Residue swaps in an antibody Fv against a DUF1476 protein

The target was a DUF1476 domain-containing protein from Rhizobiaceae.

Target sequence: MADFRDRKKAMEDQYFQDAERTLKLKSRHDRLLAKWIAGLIGRDDVAGYADEITDARFKGGGDAGVLSKALADLQAAGHSISEQDVAAKMREFTVEAAEQL

Starting Fv, numbered sequentially along each chain: VH: EVQLQQSGADLVKPGASVKLSCTASGFTTTRNNMHWVKQRPEQGLEWIGRIELERGRTKYDPKFQGKATITTDTSSNTAYLQLSSLTSEDTAVYYCASNVNVDNKAQFYWGQGTSVTVSS VL: DIQMTQSPASLSASVGETVTITCRASGNDILAFAWYQQKQGKSPQLLVYSRNKLADGVPSRFSGSGSGTQYSLKINSLQPEDFGSYYCQHIFGMPWTFGGGTKLEIK

Structure prediction before any mutation:
């Protein structure tokens, strides 16, 4: 009884810690990405643009929504960039975000 | 076919203001920037700033803050460059330019230029 | 701000020769680098974007290259229509930054 209850609590605690770490990672990633894109498209309100990136994550099914918005905004500003180039940049920021946790 | 049509040449006095126009046609998207670029006689190219044609957000080179004001009329796809307190240093050809990405290829369009001459 | 140093400022060459124009930039994002041609009395026209991609309609005798902070425009087998001024541009962020230009003249 106590041993089973202790193992169940440990698994639940690990799930919550993993989820919290994932949210922090994605939040930091999105801020790094938004700063980079804001510079390329000339958005002075970097915090406002970061909110748009975060909103795209919520509305667009996570990383896929962020990728789609980033690509569209860069292309609208005239940058010749592929989906693969944007995805590669997102992987770089994911590594950077993880190093800062 | 994309075209950027600029207003005609101006001869103006020092201390006056001038407002130049650039009208875009033929774009397949409403999400373009209009940039303004200055070129003094026998000199290179200087970026002044840009405006988002749809949303009207602007960004300027610090050197032109207070000198240049960029506005837009979204109903006519026209961007304007106003130059204030004119001096001989403002004598130049002024270009509008827009770039878009179409099918992963950059498309760069320039207006024909507008000559502004500031003389006393 | 990105600093652009373009060289040479002036270049004389004969039809059929091969020339190279260089730019040194403080930034190294290849997506933001372009080359323009400007003929006297005309607006600039894009030749190369994203370091080495030719704009539509540009002859294959033009090529762009570069890595790090150094970029080049090469023109093979010069034609009479190639004489004019050439500018490099770095468009990473804003402001746009242009090189000082290279005037290519017929020898």
């Amino acid at each position: 009884m106590a041993d089973f209850r202790d193992r169940k609590k440990a698994m639940e605690d690990q799930y919550f810690q993993d989820a919290e770490r994932t949210l922090k990672l994605k939040s930091r990633h999105d801020r790094l990405l938004a700063k980079w894109i804001a510079g390329l498209i000339g958005r002075d309100d970097v915090a406002g643009y970061a909110d748009e990136i975060t909103d795209a994550r919520f509305k667009g099914g996570g990383d896929a929504g962020v990728l789609s918005k980033a690509l569209a905004d860069l292309q609208a500003a005239g940058h010749s960039i592929s989906e693969q180039d944007v995805a590669a940049k997102m992987r770089e920021f994911t590594v950077e975000a993880a190093e800062q946790l | 076919e994309v075209q950027l049509q600029q207003s005609g040449a101006d001869l103006v006095k020092p201390g006056a203001s001038v407002k130049l126009s650039c009208t875009a046609s033929g774009f397949t998207t409403t999400r373009n920037n209009m940039h303004w670029v200055k070129q003094r006689p026998e000199q290179g190219l200087e970026w002044i700033g840009r405006i988002e044609l749809e949303r009207g957000r602007t960004k300027y080179d610090p050197k032109f803050q207070g000198k240049a004001t960029i506005t837009t009329d979204t109903s006519s796809n026209t961007a304007y460059l106003q130059l204030s307190s004119l001096t001989s240093e403002d004598t130049a050809v002024y270009y509008c330019a827009s770039n878009v990405n179409v099918d992963n290829k950059a498309q760069f369009y320039w207006g024909q230029g507008t000559s502004v001459t500031v003389s006393s | 701000d990105i600093q652009m140093t373009q060289s040479p400022a002036s270049l004389s060459a004969s039809v059929g020769e091969t020339v190279t124009i260089t730019c040194r930039a403080s930034g190294n994002d290849i997506l933001a680098f372009a080359w323009y041609q400007q003929k006297q009395g005309k607006s600039p026209q894009l030749l190369v974007y994203s370091r080495n991609k030719l704009a539509d309609g540009v002859p294959s005798r033009f090529s762009g290259s570069g890595s790090g902070t150094q970029y080049s425009l090469k023109i093979n087998s010069l034609q009479p229509e190639d004489f004019g001024s050439y500018y490099c541009q770095h468009i990473f962020g804003m402001p746009w930054t242009f090189g000082g230009g290279t005037k290519l003249e017929i020898k």

All structures and effects described here were predicted, and none was measured.

Candidate 1 swapped heavy-chain R to Y at position 57 and K to Q at position 59, and light-chain L to G at position 31. R57 had rested against target R43 despite their like charges, K59 had touched target G42 and salt-bridged D44, and L31 had grazed target S80, I81 and D85. On a first computed pass, the swaps seemed to hurt binding. No reliable pose emerged, although removing the salt bridge may have contributed.

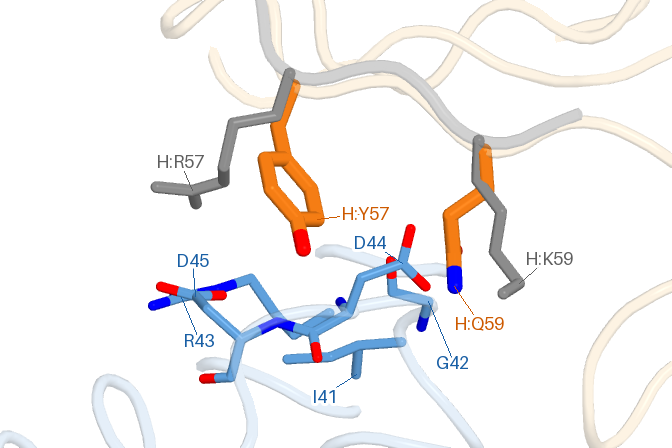
Heavy-chain R57 to Y and K59 to Q are overlaid on the parent's pose near target G42, R43 and D44, with old side chains gray, new ones orange and target residues blue. Here and below, any dashes link polar atoms that lie close in one sampled model; some don't hold up in repeat predictions, and the text doesn't count them.

Candidate 2 swapped heavy-chain N to G at position 32, which had brushed target A76, and R to I at position 57, beside target R43. It was annotated as lowering predicted affinity. Its placement was uncertain, leaving the cause unresolved.

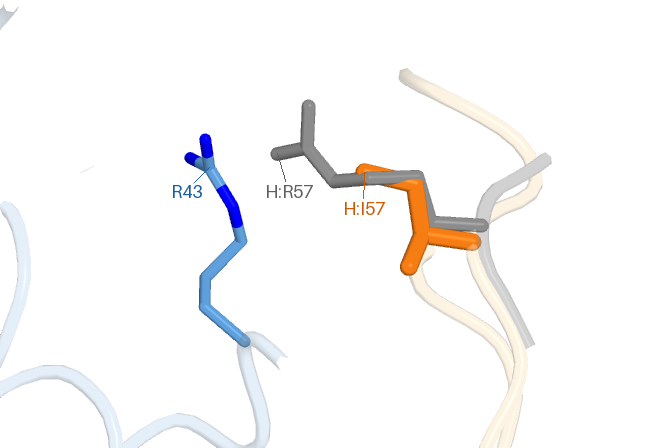
Heavy-chain R57 to I is overlaid on the parent's pose beside target R43.

Candidate 3 swapped heavy-chain R to D at position 31 and N to V at position 101, and light-chain M to F at position 94. R31 had touched target A76, N101 had met target Q75 and hydrogen-bonded to the H79 backbone, and M94 had covered target I41 and G42. With these swaps, predicted binding weakened. No dependable structure was obtained, but valine's inability to form side-chain hydrogen bonds may have mattered.

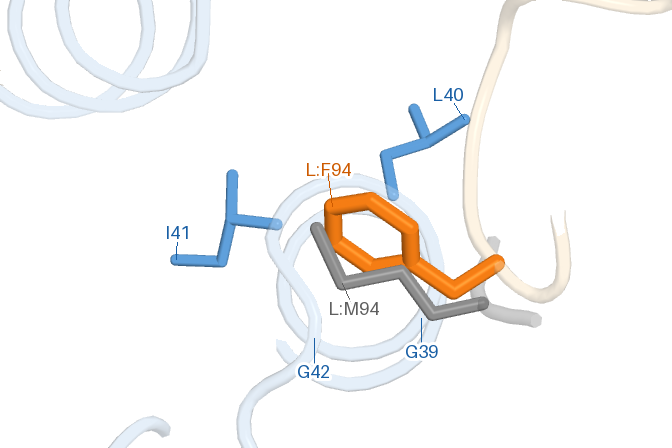
Light-chain M94 to F is shown with target G39 through G42.

Candidate 4 swapped heavy-chain A to S at position 106, and light-chain A to F at position 32 and I to Q at position 91. A106 and I91 had only grazed target S80 and H79, respectively, while A32 had lacked a stable contact. The computed call was that binding was up, and this candidate became the parent.

In a shifted pose, light-chain F32 lay against target W36, L40 and I81, and light-chain Q91 hydrogen-bonded to target H79. Heavy-chain S106 touched target Q75 and bonded through its backbone to target S80. Heavy-chain N33 and H35 gained hydrogen bonds to the target backbone at A76 and A77, while heavy-chain R31 and N101 lost their earlier contacts. Covering a hydrophobic patch and adding polar partners probably helped, though no swap was isolated.

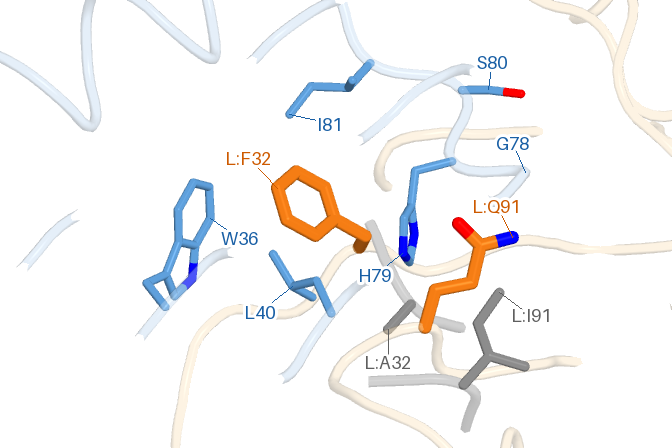
Light-chain A32 to F and I91 to Q are shown with target W36, L40, H79 and I81.

Candidate 5 swapped only heavy-chain R to Y at position 57, next to target R43. Once tyrosine was introduced, the Fv was predicted to be a much weaker binder and could not be placed reliably. Arginine's packing may have outweighed any charge repulsion.

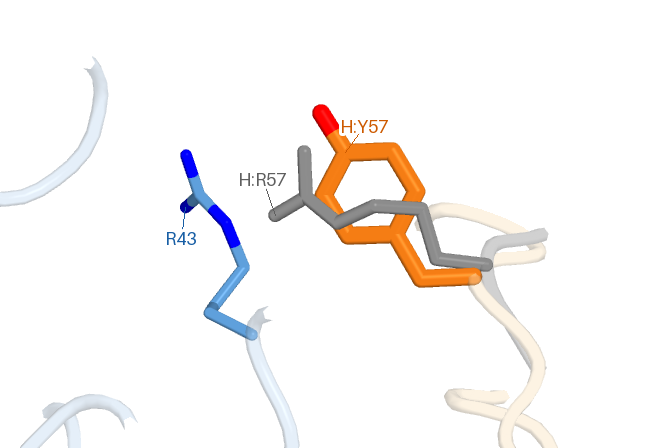
Heavy-chain R57 to Y is shown beside target R43.

Candidate 6 swapped heavy-chain N to P at position 104, Q to A at position 107 and F to R at position 108. N104 had made no lasting contact, Q107 had brushed target S80, and F108 had rested on target G78. In the model, this candidate may well have bound far less tightly than the parent. No clear pose resulted; a charge at a packing site or a proline-constrained loop could have been responsible.

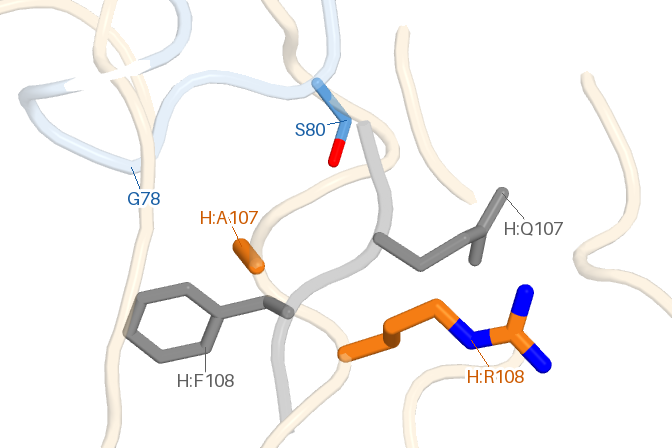
Heavy-chain F108 to R and Q107 to A are overlaid on the parent's pose near target G78 and S80.

Candidate 7 swapped heavy-chain N to G at position 104, which had no regular target partner, and light-chain F to Y at position 92, which had grazed target L40. At first reading, the pair seemed to help predicted binding, and it was carried forward. Contacts at both positions were unchanged and did not explain the gain.

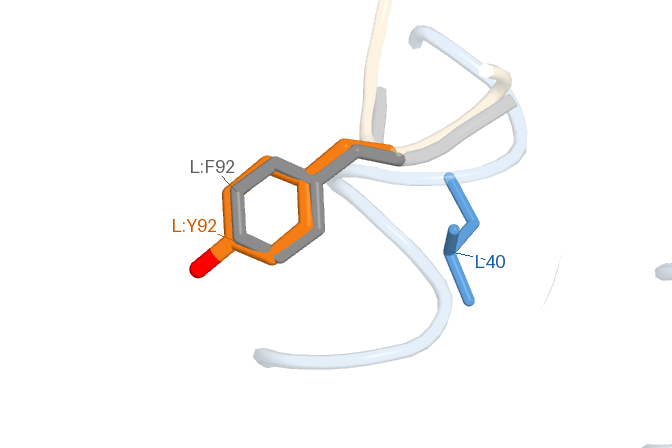
Light-chain F92 to Y is shown beside target L40.

Candidate 8 swapped light-chain M to F at position 94, which had lain against target I41 and G42. The prediction classed it as strongly affinity-lowering. F94 kept those neighbors, but heavy-chain R31 lost a salt bridge to target D73, and heavy-chain N33 and H35 lost their bonds to the target backbone. Despite gains elsewhere, the rigid ring may have disturbed the fit that flexible methionine allowed.

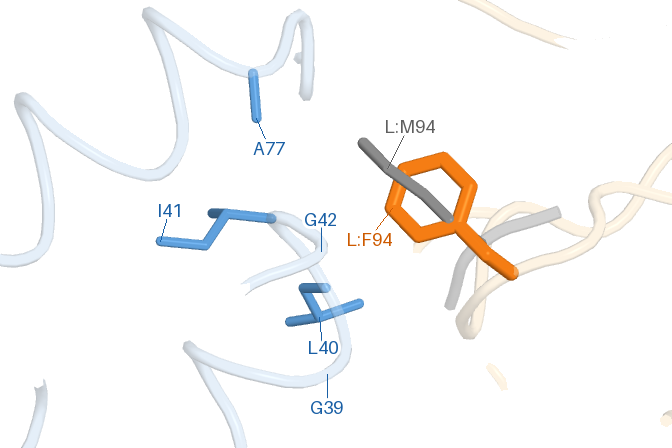
Light-chain M94 to F is shown with target I41, G42 and A77.

Candidate 9 swapped light-chain W to L at position 96, which had covered target G78. With leucine, modelled binding weakened sharply, and the pose became uncertain. Glycine leaves its backbone exposed, and a broad ring probably suited that surface better.

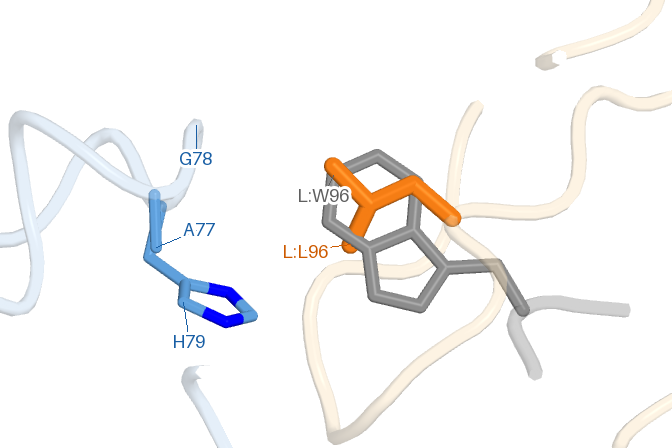
Light-chain W96 to L is shown with target A77, G78 and H79.

Candidate 10 swapped heavy-chain N to K at position 99 and F to I at position 108, and light-chain Q to T at position 91. N99 had hydrogen-bonded to the target backbone at Q75 and H79, F108 had touched target G78, and Q91 had bonded to target H79. The call was that predicted binding was far down. No trustworthy pose remained, plausibly because this closely fitted region could not accommodate the altered lengths and shapes.

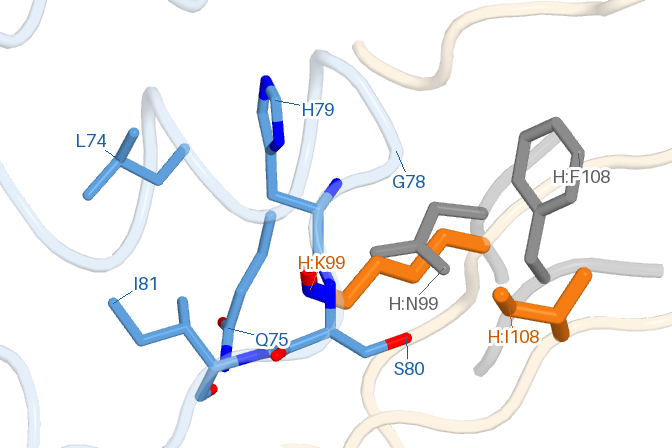
Heavy-chain N99 to K and F108 to I are shown with target Q75, G78 and H79.

Candidate 11 swapped light-chain S to R at position 50, Q to P at position 91 and G to L at position 93. S50 had skimmed target S80, I81 and D85, Q91 had bonded to target H79, and G93 had brushed target G39 and L40. Once these were introduced, the modelled Fv became a much weaker binder with no settled placement. The added bulk or the loss of glutamine's hydrogen bond could have contributed.

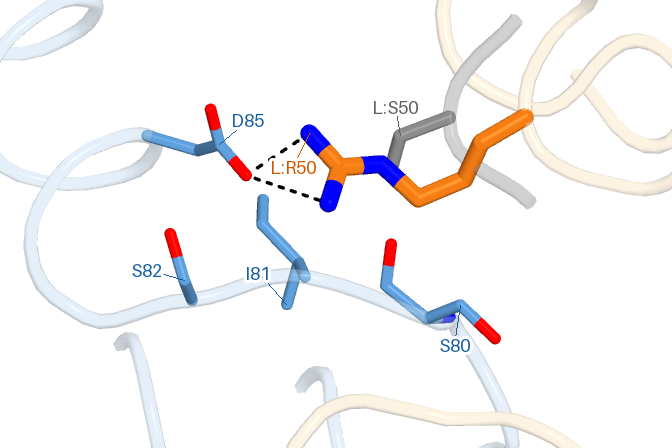
Light-chain S50 to R is shown with target S80, I81 and D85.

Candidate 12 swapped heavy-chain N to S at position 99, the partner of the target Q75 and H79 backbone, and light-chain G to D at position 93, near target G39 and L40. As computed, it may well have bound far less tightly than the parent. S99 kept the Q75 bond but not the H79 bond, and D93 only grazed target G39. Serine's shorter reach and an unpaired charge were both possible causes.

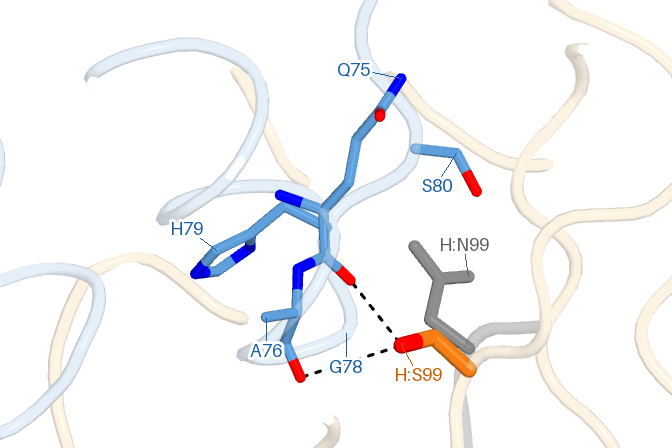
Heavy-chain N99 to S is shown with target Q75, G78 and H79.

Candidate 13 swapped heavy-chain R to Y at position 57, beside target R43, and light-chain L to K at position 31, which had leaned on target W36. At a glance, the pair seemed to hurt predicted binding. Y57 held no stable contact, K31 approached target K89, and heavy-chain R55 lay near target R43. Trading packing for like-charge neighbors was probably unfavorable.

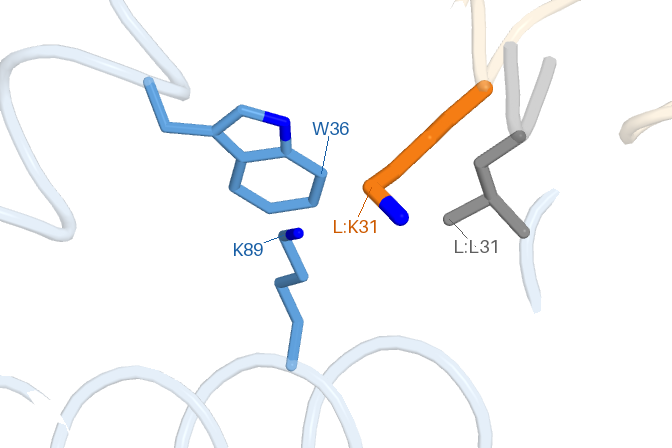
Light-chain L31 to K is shown with target W36 and K89.

Candidate 14 swapped F to N at both heavy-chain position 108, which had covered target G78, and light-chain position 32, which had met target W36, L40, H79 and I81. It was annotated as greatly lowering predicted affinity. No convincing pose was found; small amides presumably could not replace the aromatic surfaces.

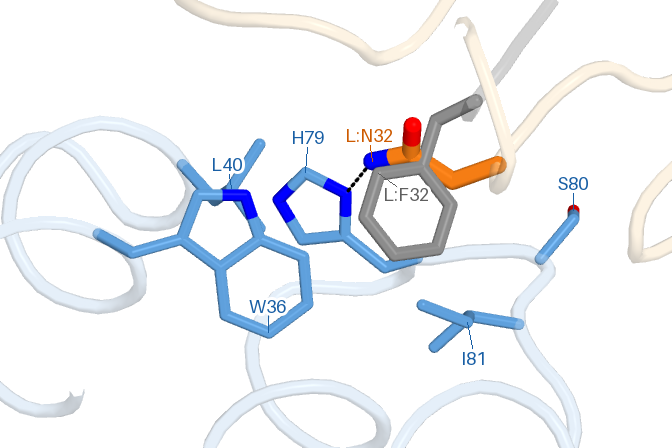
Light-chain F32 to N is shown with target W36, L40, H79 and I81.

Candidate 15 swapped heavy-chain T to I at position 29, which had no persistent target contact. With isoleucine, predicted binding improved, and this candidate became the parent. I29 also lacked a stable target partner, so the effect may have been indirect, perhaps through loop shape.

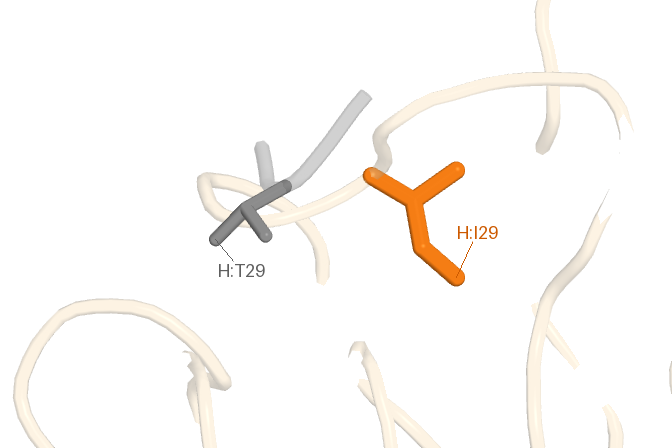
Heavy-chain T29 to I is shown with no target residue close enough to draw.

Candidate 16 swapped heavy-chain E to L at position 52 and R to Y at position 57, and light-chain M to F at position 94. E52 had grazed target R43, R57 had rested against it, and M94 had covered target I41 and G42. The computed call put binding sharply down. L52 reached target A77 and F94 added target L40, but Y57 disengaged, and heavy-chain R50 and N99 lost bonds to target G42 and Q75, respectively. The new contacts apparently did not offset the losses.

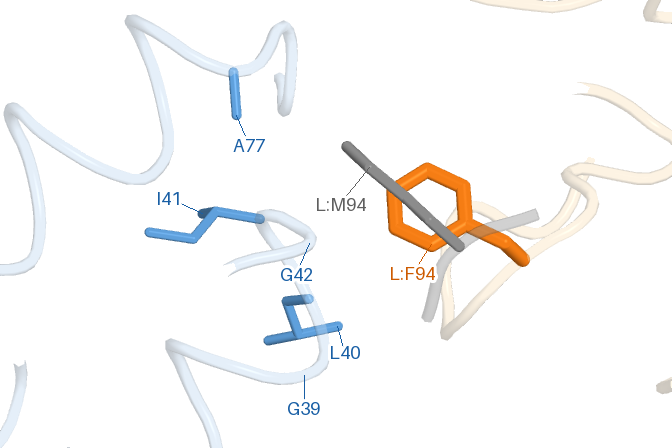
Light-chain M94 to F is shown with target L40, I41, G42 and A77.

Candidate 17 swapped heavy-chain R to Y at position 57, against target R43, and N to V at position 101, by then without a stable contact. Once both were in place, the Fv was expected to be a far weaker binder. V101 merely brushed target Q75, Y57 disengaged, and heavy-chain R55 again neared target R43, consistent with a cost of removing R57.

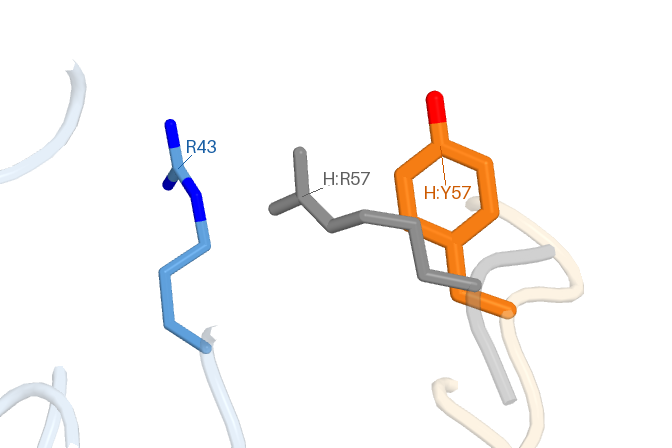
Heavy-chain R57 to Y is shown near target R43.

Candidate 18 swapped light-chain D to E at position 29 and Y to W at position 92. D29 had hydrogen-bonded to target W36 and salt-bridged K89, while Y92 had grazed target L40. By prediction, it may well have bound far less tightly than the parent. W92 reached target W36, but E29 retained neither interaction. The longer acid may have fitted poorly, or the larger ring may have displaced it.

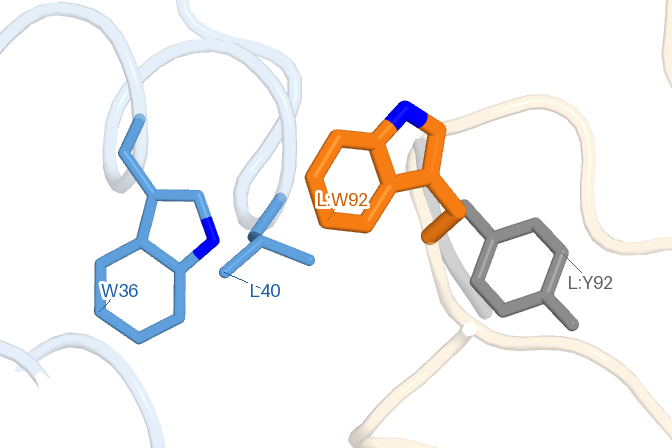
Light-chain Y92 to W is shown with target W36 and L40.

The best design was candidate 15, carrying heavy-chain I29, G104 and S106 and light-chain F32, Q91 and Y92. It was predicted to bind far better than the starting Fv, with moderate confidence in its interface.

Final sequence: VH: EVQLQQSGADLVKPGASVKLSCTASGFTITRNNMHWVKQRPEQGLEWIGRIELERGRTKYDPKFQGKATITTDTSSNTAYLQLSSLTSEDTAVYYCASNVNVDGKSQFYWGQGTSVTVSS VL: DIQMTQSPASLSASVGETVTITCRASGNDILFFAWYQQKQGKSPQLLVYSRNKLADGVPSRFSGSGSGTQYSLKINSLQPEDFGSYYCQHQYGMPWTFGGGTKLEIK

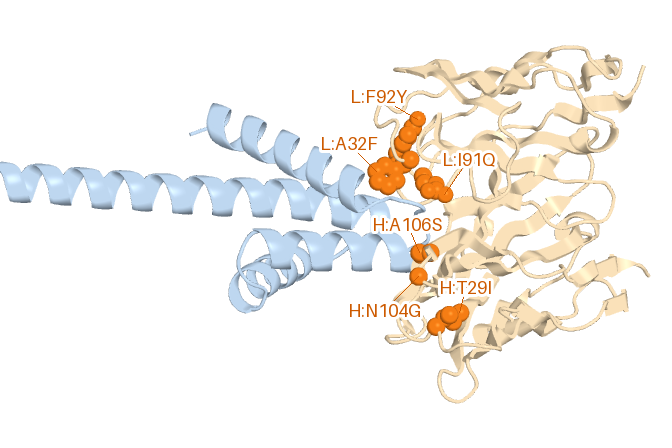
The whole final complex is shown with the target pale blue, the binder pale orange and side chains that differ from the start as orange spheres.

Overall, the predictions favored hydrogen-bond partners for target Q75 through H79, supplied by heavy-chain N33, H35 and N99 and light-chain Q91. They favored aromatic rings over target G78, from heavy-chain F108 and light-chain W96, and over target W36, L40 and I81, from light-chain F32. Heavy-chain R50 bonded to the target I41 and G42 backbone, while heavy-chain K59 and light-chain D29 and K53 complemented the charges of target D44, K89 and D85, respectively. Most of these preferences rested on contacts or combined swaps. Single swaps supported heavy-chain I29 and argued against leucine for light-chain W96, phenylalanine for the flexible light-chain M94, and tyrosine for heavy-chain R57, despite its like-charged neighbor.